User: The target is the cell division protein ZapE from Micrococcaceae, possibly just one domain of it, and the binder is a nanobody; residues are numbered sequentially along each chain.
Target sequence: MDREPEPPVLRHGRVIVPGTARQLAVYGLFPPSPIQHRELQGANRIFRAKASEPELLWISFDELCAADASAGDYRGLAAGAELWVIDGVPAPESTDAGRQAEAWERFAEVLRELAAAKVALFVVGARPMDWAAASATAPDAGLRGTFPEIHRLLARLERVKSDEAVAIERVSGS
Starting binder sequence, the first parent sequence: EVQLVESGGGLVQAGGSLRLSCVASGISSGLLLMAWYRQPPGNERDWVATIGPLKTNYADSVKGRFTVSRDNAKNTLYLQMNSLEPEDTATYYCWDLLEDIWGQGTLVTVSS

Predicted starting complex, target first:
């Protein structure tokens, strides 16, 4: 009996908390200045990216997971850059029912498209992002399915906390 | 599987220059996030520089003397080291931050 292929998952990148400039700088990532902001035409809407270069897309969770965004938008965006930064990702355990649940469904769709396109991904948020734990207390049935899927999609990405990121850096004067 | 191989190390007099190479083989992330580290004899590894898609960062001790570059067509990361000092004596490693893979290192010895 042949095994069916596993759905793709993200293989490269990091989940970073709390997303300080110092943590990001370890990876050569610097929060873009306002002059780097770009409008990107999606299939159905315009997305406001913080940076859009041939190698990098930097965009907020809120902009990416807005109510009118679709899988077709994400597939087109995923083809345009090899590395993404999604910042402003909220704590999943603080999720209210309704519209936030729908935003998480769109986030899962983003992750599926990025995994299929083999995009490297940095997920950045101010508070811990434990989707598996949040699933246990999720306010509706949709999130109880979506959070485990997000966990699976991101399970191979290393999680970076402030103390771990600092331990790598050394400079002169020591 | 990705492998990194450094080369170009050797013995050089203070004030001299060397260029190190780090060649990536296998299927990789395209050298999107790469770093140079060095390990002086008997010491821990120290960060030298990181090159990312937007900017390159350097440790204060090497700013103005060292330059990182990459050639994606050759899957090669370079470290140009100028105005070398005896304190730059170390084994130099490249690191692919996305793959979390280190090279085996290349020794640089700077004599006074």
């Amino acid at each position: 009996m042949d095994r069916e292929p596993e759905p793709p998952v993200l293989r490269h990148g990091r989940v970073i908390v709390p997303g300080t400039a110092r943590q990001l700088a370890v990876y050569g990532l610097f929060p873009p200045s306002p002059i780097q902001h770009r409008e990107l035409q999606g299939a159905n809407r315009i997305f406001r990216a913080k940076a859009s270069e041939p190698e990098l897309l930097w965009i907020s969770f809120d902009e990416l997971c807005a109510a009118d965004a679709s899988a077709g938008d994400y597939r087109g965006l995923a083809a345009g850059a090899e590395l993404w930064v999604i910042d402003g990702v909220p704590a999943p355990e603080s999720t209210d029912a309704g519209r936030q649940a729908e935003a998480w469904e769109r986030f899962a769709e983003v992750l599926r498209e990025l995994a299929a396109a083999k995009v490297a991904l940095f997920v950045v948020g101010a508070r811990p992002m434990d989707w598996a734990a949040a699933s246990a207390t999720a306010p509706d049935a949709g999130l109880r399915g979506t959070f485990p899927e997000i966990h699976r999609l991101l399970a191979r990405l290393e999680r970076v906390k402030s103390d771990e990121a600092v331990a790598i850096e050394r400079v002169s004067g020591s | 599987e990705v492998q990194l191989v450094e080369s170009g190390g050797g013995l050089v007099q203070a004030g001299g220059s060397l260029r190190l190479s780090c060649v990536a083989s296998g299927i990789s992330s395209g050298l999107l996030l790469m770093a140079w580290y060095r390990q002086p004899p008997g010491n821990e590894r120290d960060w030298v520089a990181t090159i990312g898609p937007l900017k390159t960062n350097y440790a204060d001790s090497v700013k103005g003397r060292f330059t990182v570059s990459r050639d994606n067509a050759k899957n090669t990361l370079y470290l140009q080291m100028n105005s070398l000092e005896p304190e730059d004596t170390a084994t130099y490693y490249c690191w692919d931050l996305l793959e979390d893979i280190w090279g085996q290192g290349t020794l640089v010895t700077v004599s006074s």
Structures and binding outcomes alike are computed here, not measured. The first edit is Leu33Gln, in the binder's CDR1 loop. Is it predicted to let the binder engage the target more strongly?

Expert: No, less strongly, by the prediction. In the parent sequence, the binder's Leu33 rests against the target's Tyr27 and Phe122, two aromatic residues. With Gln33 the model gives no dependable placement, so the new contacts can't be read. A likely reason is that a polar side chain suits this greasy spot less well than leucine. The parent sequence stays as it was.

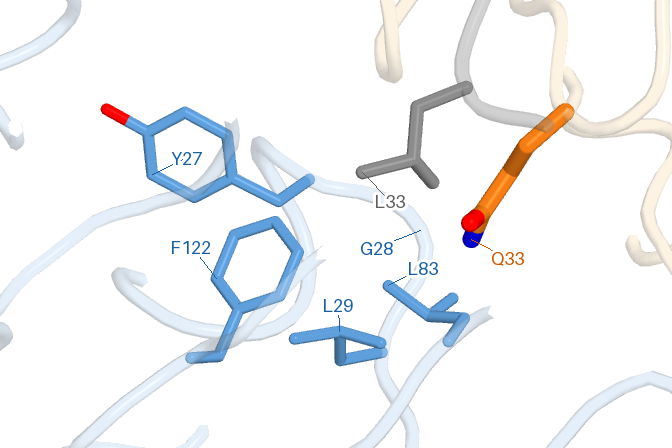
Close-up of Leu33Gln in the binder with the target's Tyr27, Gly28, Leu29, Leu83 and Phe122; the old side chain is gray, the new one orange and the target's residues blue. These views use one predicted model apiece and draw its polar contacts as dashes; a bond that most other predictions lack is treated as absent in the text.

User: Next is Asn57Ser, in CDR2. Is this variant predicted to bind more tightly or more loosely than the parent sequence?

Expert: Neither; it is predicted to bind about as well. The binder's Asn57 lies against the target's Phe30. Ser57 keeps that contact, and its side chain adds a hydrogen bond to the backbone of the target's Ala25. The extra bond doesn't show up as a predicted gain, and the contacts don't say why. The edit isn't carried forward.

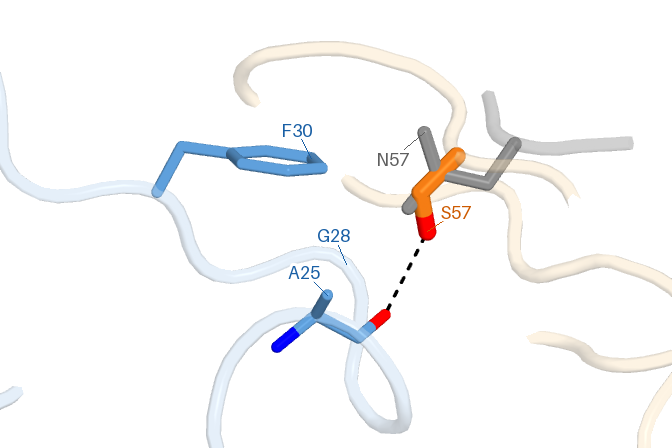
Close-up of Asn57Ser in the binder with the target's Ala25, Gly28 and Phe30.

User: True or false: compared with the parent sequence, Leu97Pro in CDR3 is predicted to change binding very little.

Expert: True. The binder's Leu97 does two things: its backbone hydrogen-bonds to the target's Arg14, and its side chain sits against the target's Tyr27. Pro97 does both as well. Proline is also nonpolar, which probably explains why the swap is tolerated. With no predicted gain, the parent sequence keeps its leucine.

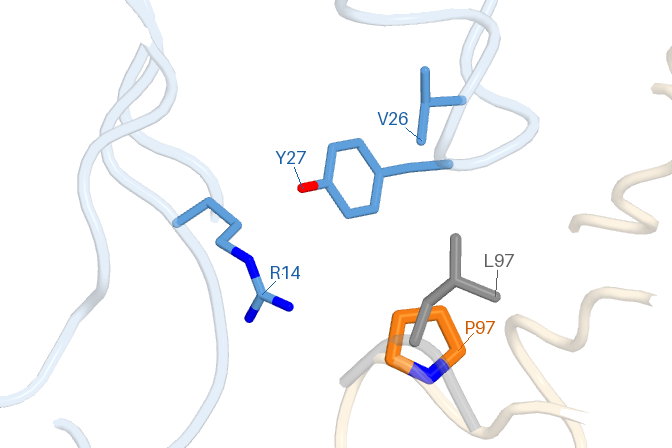
Close-up of Leu97Pro in the binder with the target's Arg14, Val26 and Tyr27.

User: Now three edits together: Ser29Phe+Leu33Gln in CDR1 and Lys55Gly in CDR2. Is the combination likely to strengthen binding?

Expert: Yes, that is the prediction, and this variant becomes the new parent sequence. Ser29 had no steady contact with the target, whereas Phe29 lies against the target's His12 and Ala120. Gln33 now has a readable placement: its side chain hydrogen-bonds to the backbone of the target's Tyr27 and touches the target's Leu83 and Phe122. Gly55 gives up the contact Lys55 made with the target's Phe30. Elsewhere, the binder's Leu32 reaches the target's Leu83, and its Asp100 forms a salt bridge with the target's Arg14. The new aromatic contact may well help, but three edits arrived at once, so this result alone can't credit any of them.

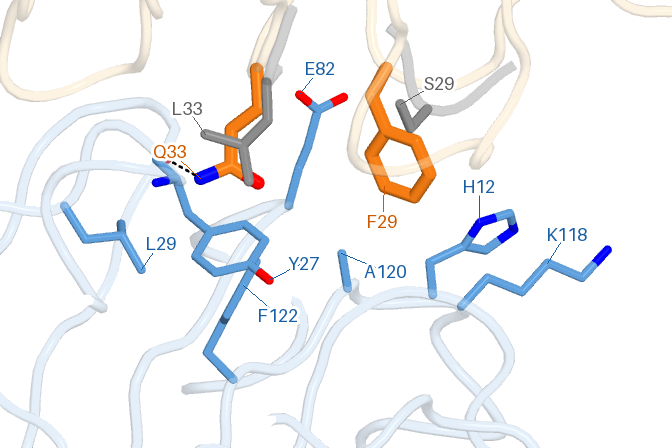
Close-up of Leu33Gln and Ser29Phe in the binder with the target's His12, Tyr27, Leu29, Glu82, Lys118, Ala120 and Phe122.

User: Take that new Phe29 by itself, then. Will Phe29Asn let the binder engage the target more strongly, as far as the model can tell?

Expert: No, far less strongly, by the prediction. Phe29 covers the target's His12 and Ala120; for Asn29 the model offers no placement it trusts. Asparagine is smaller and polar, so it probably can't replace the ring's nonpolar contact. Because only this position changes, the result shows that the current parent sequence depends heavily on Phe29. The phenylalanine stays.

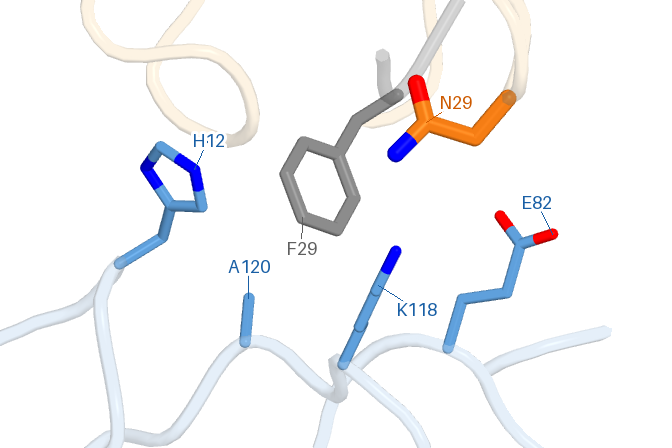
Close-up of Phe29Asn in the binder with the target's His12, Glu82, Lys118 and Ala120.

User: What about Trp95Ile, in CDR3? Is it predicted to bind more tightly or more loosely than the parent sequence?

Expert: More tightly, according to the prediction, so Ile95 joins the parent sequence. The contacts don't readily explain it. The binder's Trp95 only grazes the target's Arg14 and Tyr27, and Ile95 has no steady contact with the target at all. Meanwhile the binder's Gln33 gains contact with the target's Tyr27, but the backbone hydrogen bond from the binder's Leu97 to the target's Arg14 is lost. What can be said is that the large tryptophan was contributing little direct contact.

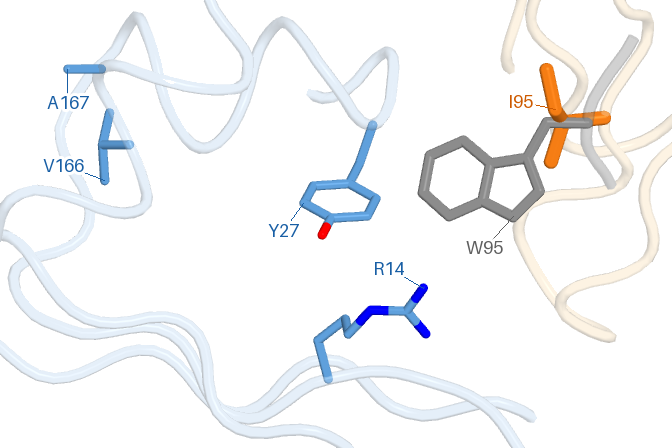
Close-up of Trp95Ile in the binder with the target's Arg14, Tyr27, Val166 and Ala167.

User: Asn57Ser comes up again, this time on the updated parent sequence. True or false: it is predicted to change binding very little.

Expert: False; binding is predicted to improve, and Ser57 is carried forward. In this background, the binder's Asn57 touches the target's Ala25 and Phe30. Ser57 keeps both contacts, and its side chain adds a hydrogen bond to the backbone of Ala25. That bond plausibly helps, yet it also appeared when the same edit was predicted to be neutral. The value of the edit therefore seems to depend on the rest of the binder, which has since changed at positions 29, 33, 55 and 95. The contacts don't reveal which of those changes matters.

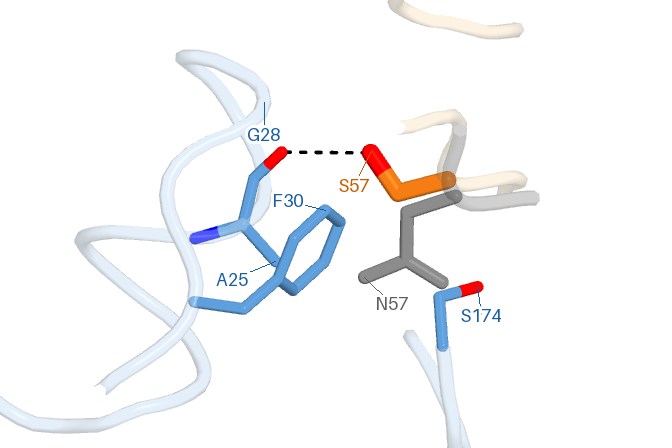
Close-up of Asn57Ser in the binder with the target's Ala25, Gly28, Phe30 and Ser174.

User: Back to position 29, with another nonpolar side chain: is Phe29Met likely to strengthen binding?

Expert: No, it is predicted to weaken it greatly. Met29 leaves the target's His12 and Ala120 and settles against the target's Glu82, an acidic residue. Other contacts go too: the binder's Pro53 loses the target's Leu83, and the binder's Leu98 loses the target's Ala120 and Phe122. Methionine is greasy but not aromatic, so the inference is that this spot needs more than a nonpolar side chain. Phe29 remains.

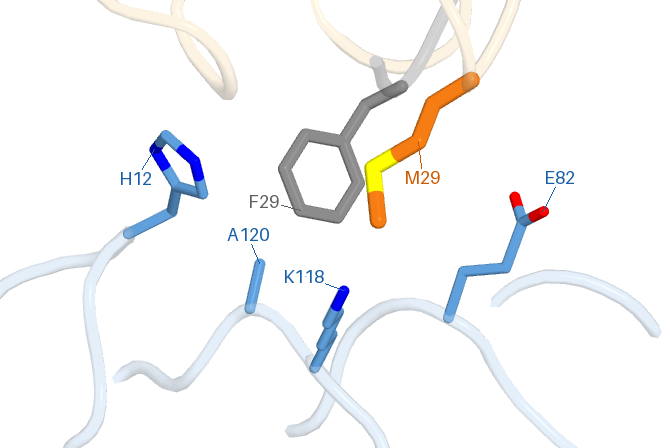
Close-up of Phe29Met in the binder with the target's His12, Glu82, Lys118 and Ala120.

User: In CDR3, will Glu99Pro let the binder engage the target more strongly, going by the predictions?

Expert: No, less strongly, they suggest. Both Glu99 and Pro99 touch the target's His12, but the modelled binding pose shifts. The binder's Leu98 loses its backbone hydrogen bond to His12, and Leu32 loses the target's Leu83. There are gains as well: Gln33 reaches the target's Leu83, Thr50 its Gly28 and Pro53 its Glu55. They evidently don't make up the difference. Proline is rigid, so it may disturb this loop. The parent sequence keeps Glu99.

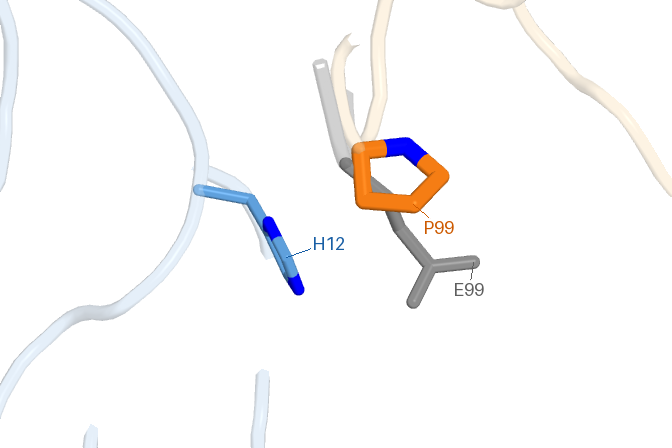
Close-up of Glu99Pro in the binder with the target's His12.

User: And Phe29Gln: is that variant predicted to bind more tightly or more loosely than the parent sequence?

Expert: More loosely, by the prediction. Gln29 loses the target's His12 and Ala120 and hardly reaches the target's Glu82 and Lys118. The binder's Pro53 also loses the target's Leu83, and its Leu98 loses the target's Phe122. Glutamine has length but no nonpolar ring, which probably leaves it a poor stand-in here. Phe29 stays in place.

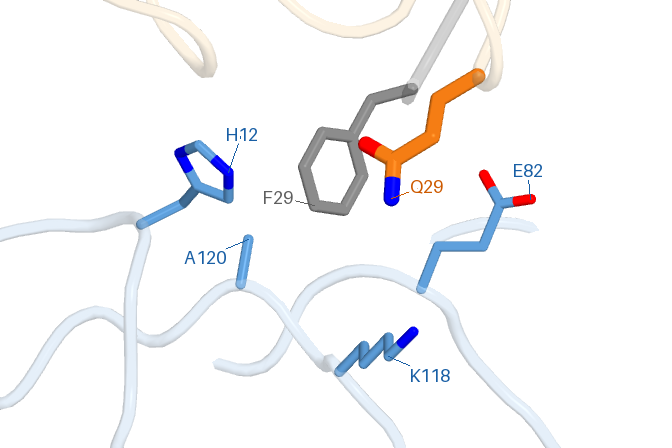
Close-up of Phe29Gln in the binder with the target's His12, Glu82, Lys118 and Ala120.

User: True or false: compared with the parent sequence, Leu97Ala is predicted to change binding very little.

Expert: False; binding is predicted to deteriorate. The binder's Leu97 sits against the target's Tyr27, while Ala97 loses that contact and only brushes the target's Arg14. Alanine is probably just too small to fill the space. Proline, tried here earlier, kept the contact with Tyr27 and was predicted to be neutral, which fits that reading. Leu97 is retained.

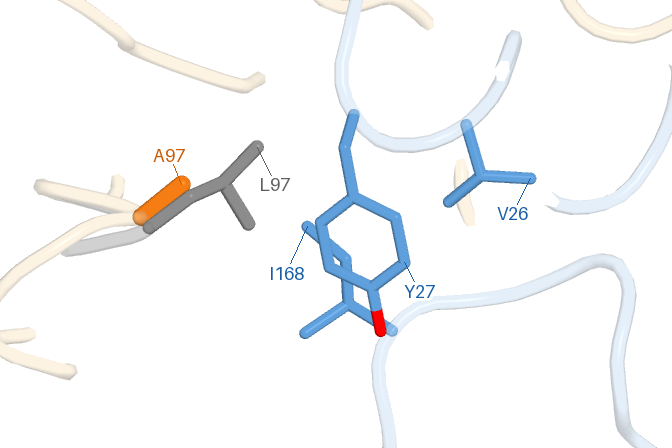
Close-up of Leu97Ala in the binder with the target's Val26, Tyr27 and Ile168.

User: Leu54Glu puts a charge into CDR2. Is it likely to strengthen binding?

Expert: No, it is predicted to be neutral. The binder's Leu54 touches the target's Phe30, Leu56 and Trp58. Glu54 still touches all three, and its side chain adds a hydrogen bond to the backbone of Phe30. Nearby, the binder's Pro53 exchanges the target's Leu83 for its Leu29, and Leu98 gains Leu83. The new hydrogen bond may offset the cost of placing a charge among nonpolar residues. The parent sequence doesn't change.

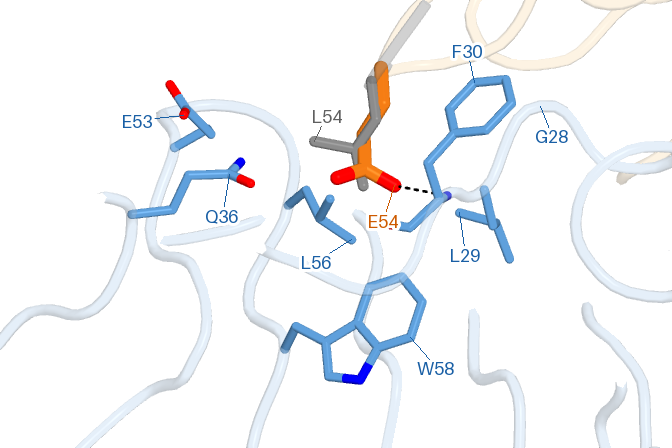
Close-up of Leu54Glu in the binder with the target's Gly28, Leu29, Phe30, Gln36, Glu53, Leu56 and Trp58.

User: Now a CDR2 combination, Thr50Leu+Thr56Leu+Ser57Trp. Is it predicted to let the binder engage the target more strongly?

Expert: No, far less strongly. In the parent sequence, Thr50's side chain hydrogen-bonds to the backbone of the target's Val26 and touches Val26 and Tyr27. Ser57's side chain bonds to the backbone of the target's Ala25 and touches Ala25 and Phe30. Thr56 scarcely meets Phe30. None of the three replacements gets a trustworthy placement. Leucine can't make side-chain hydrogen bonds, so losing Thr50's bond may be part of the problem, but the edits can't be separated. None is kept.

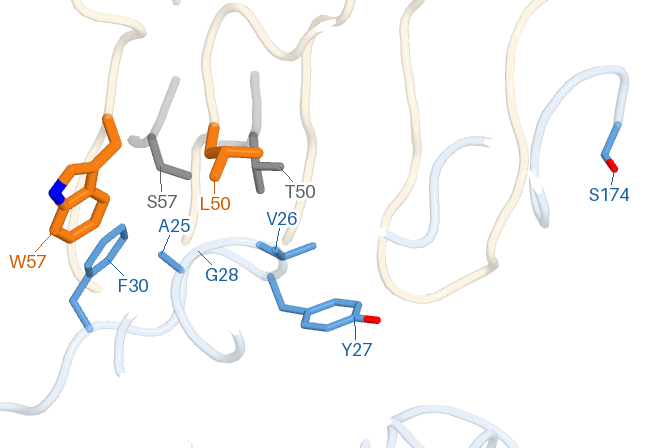
Close-up of Thr50Leu and Ser57Trp in the binder with the target's Ala25, Val26, Tyr27, Gly28, Phe30 and Ser174.

User: Another combination, Phe29Ser+Gln33Phe+Asp100Glu. Is this variant predicted to bind more tightly or more loosely than the parent sequence?

Expert: Far more loosely, by the prediction. Phe29 covers the target's His12 and Ala120. Gln33 hydrogen-bonds through its side chain to the backbone of the target's Tyr27 and touches Tyr27 and Phe122. Asp100 pairs with the target's Arg14, although the target's Glu158, of like charge, is close by. The model places none of the new side chains with confidence. Losing Phe29 probably accounts for some of the damage, since other replacements there also do badly, but Phe33 and Glu100 can't be judged from this. The parent sequence stands.

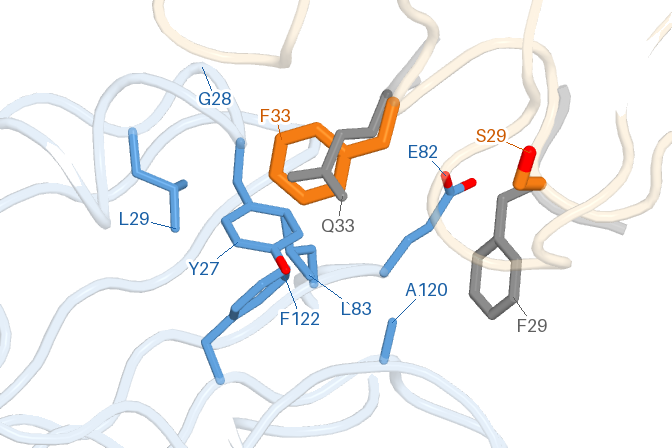
Close-up of Gln33Phe and Phe29Ser in the binder with the target's Tyr27, Gly28, Leu29, Glu82, Leu83, Ala120 and Phe122.

User: Histidine keeps an aromatic ring. True or false: Phe29His is predicted to change binding very little.

Expert: False; binding is predicted to deteriorate. His29 loses the target's His12 and Ala120 and makes only slight contact with the target's Glu82. The binder's Leu32 also loses the target's Leu83, and Leu98 loses Ala120. Histidine's ring is smaller and more polar than phenylalanine's, so aromaticity alone seems not to be enough. Phe29 stays.

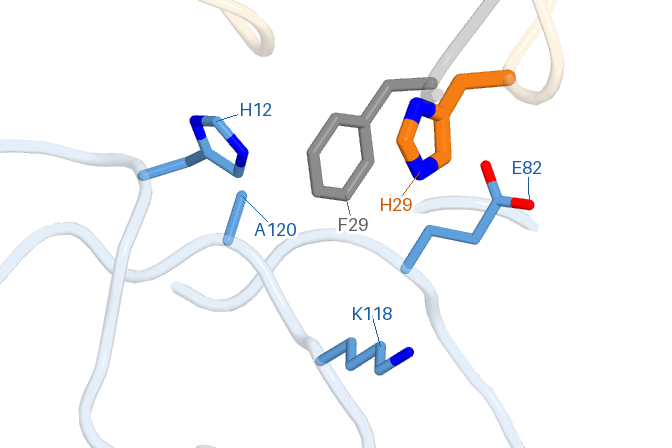
Close-up of Phe29His in the binder with the target's His12, Glu82, Lys118 and Ala120.

User: Position 33 again: is Gln33Met likely to strengthen binding?

Expert: Yes, that is the prediction, and Met33 enters the parent sequence. Gln33's side-chain hydrogen bond to the backbone of the target's Tyr27 is lost. In return, Met33 holds on to Tyr27 and Phe122 and adds the target's Leu29. The binder's Pro53 also reaches Leu29, and the backbone of its Leu54 bonds with that of the target's Gly28. Methionine is nonpolar, so it probably suits these greasy neighbors better than glutamine does.

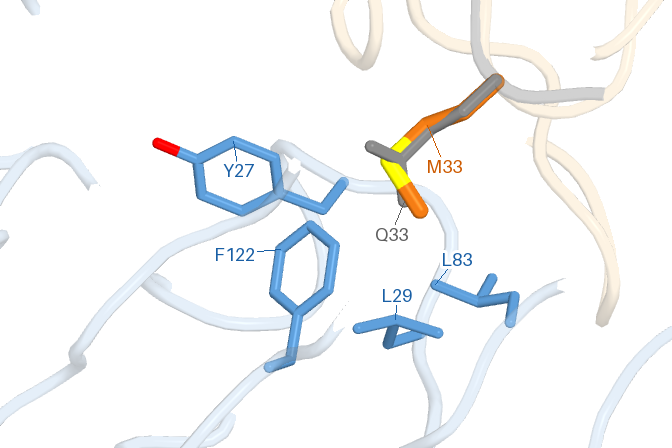
Close-up of Gln33Met in the binder with the target's Tyr27, Leu29, Leu83 and Phe122.

User: One more CDR2 combination, Gly52His+Pro53Leu+Leu54Val. Will it let the binder engage the target more strongly, on the model's reckoning?

Expert: No, far less strongly. The modelled pose shifts. His52 gains the target's Gly28 and Leu83, where Gly52 had only grazed Tyr27 and Gly28. But Pro53 had touched the target's Leu29, Leu56 and Leu83, and Leu53 merely skims Glu55. Leu54 had touched Leu29, Phe30, Leu56 and Trp58 and shared a backbone hydrogen bond with Gly28; Val54 has no steady contact. The loss of so much nonpolar contact probably matters, though no single edit can be blamed. The parent sequence remains.

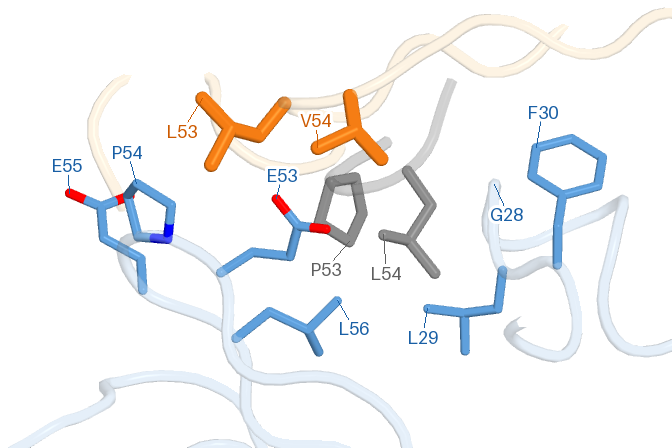
Close-up of Leu54Val and Pro53Leu in the binder with the target's Gly28, Leu29, Phe30, Glu53, Pro54, Glu55 and Leu56.

User: Which design is the best overall, and what does this target want from a binder?

Expert: The best is the variant that gained Gln33Met. Relative to the start it carries Ser29Phe+Leu33Met+Lys55Gly+Asn57Ser+Trp95Ile, and it is predicted to bind far better.
Final binder sequence: EVQLVESGGGLVQAGGSLRLSCVASGISFGLLMMAWYRQPPGNERDWVATIGPLGTSYADSVKGRFTVSRDNAKNTLYLQMNSLEPEDTATYYCIDLLEDIWGQGTLVTVSS

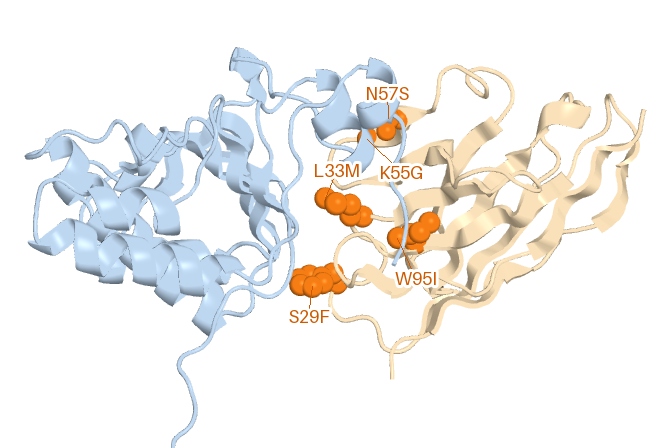
The whole final complex, with the target pale blue, the binder pale orange, and the side chains that differ from the start shown as orange spheres.

The predictions favor, above all, phenylalanine at binder position 29, against the target's His12 and Ala120. Asparagine, methionine, glutamine and histidine each do worse there on their own, so neither greasiness nor an aromatic ring seems sufficient alone.

Position 33 favors a nonpolar side chain facing the target's Tyr27, Leu29 and Phe122. Methionine beats glutamine, and leucine beat it in the starting design; phenylalanine was tried only alongside other edits. Position 97 needs enough nonpolar bulk to cover the target's Tyr27: leucine and proline serve, alanine falls short.

In CDR2, small polar side chains suit the exposed backbone of the target's Ala25 and Val26. Ser57 helps in the later background, and Thr50 is best left alone, though its replacement was tested only in a combination. Pro53 and Leu54 cover the target's Leu29, Leu56 and neighboring residues. Glutamate is tolerated at 54, but changing 52, 53 and 54 together is costly.

In CDR3, keep Glu99 rather than proline, and keep Asp100, which pairs with the target's Arg14 despite the nearby Glu158; its one replacement came with other edits. Ile95 is favored over tryptophan for reasons the contacts don't show, and Gly55 was never tested separately.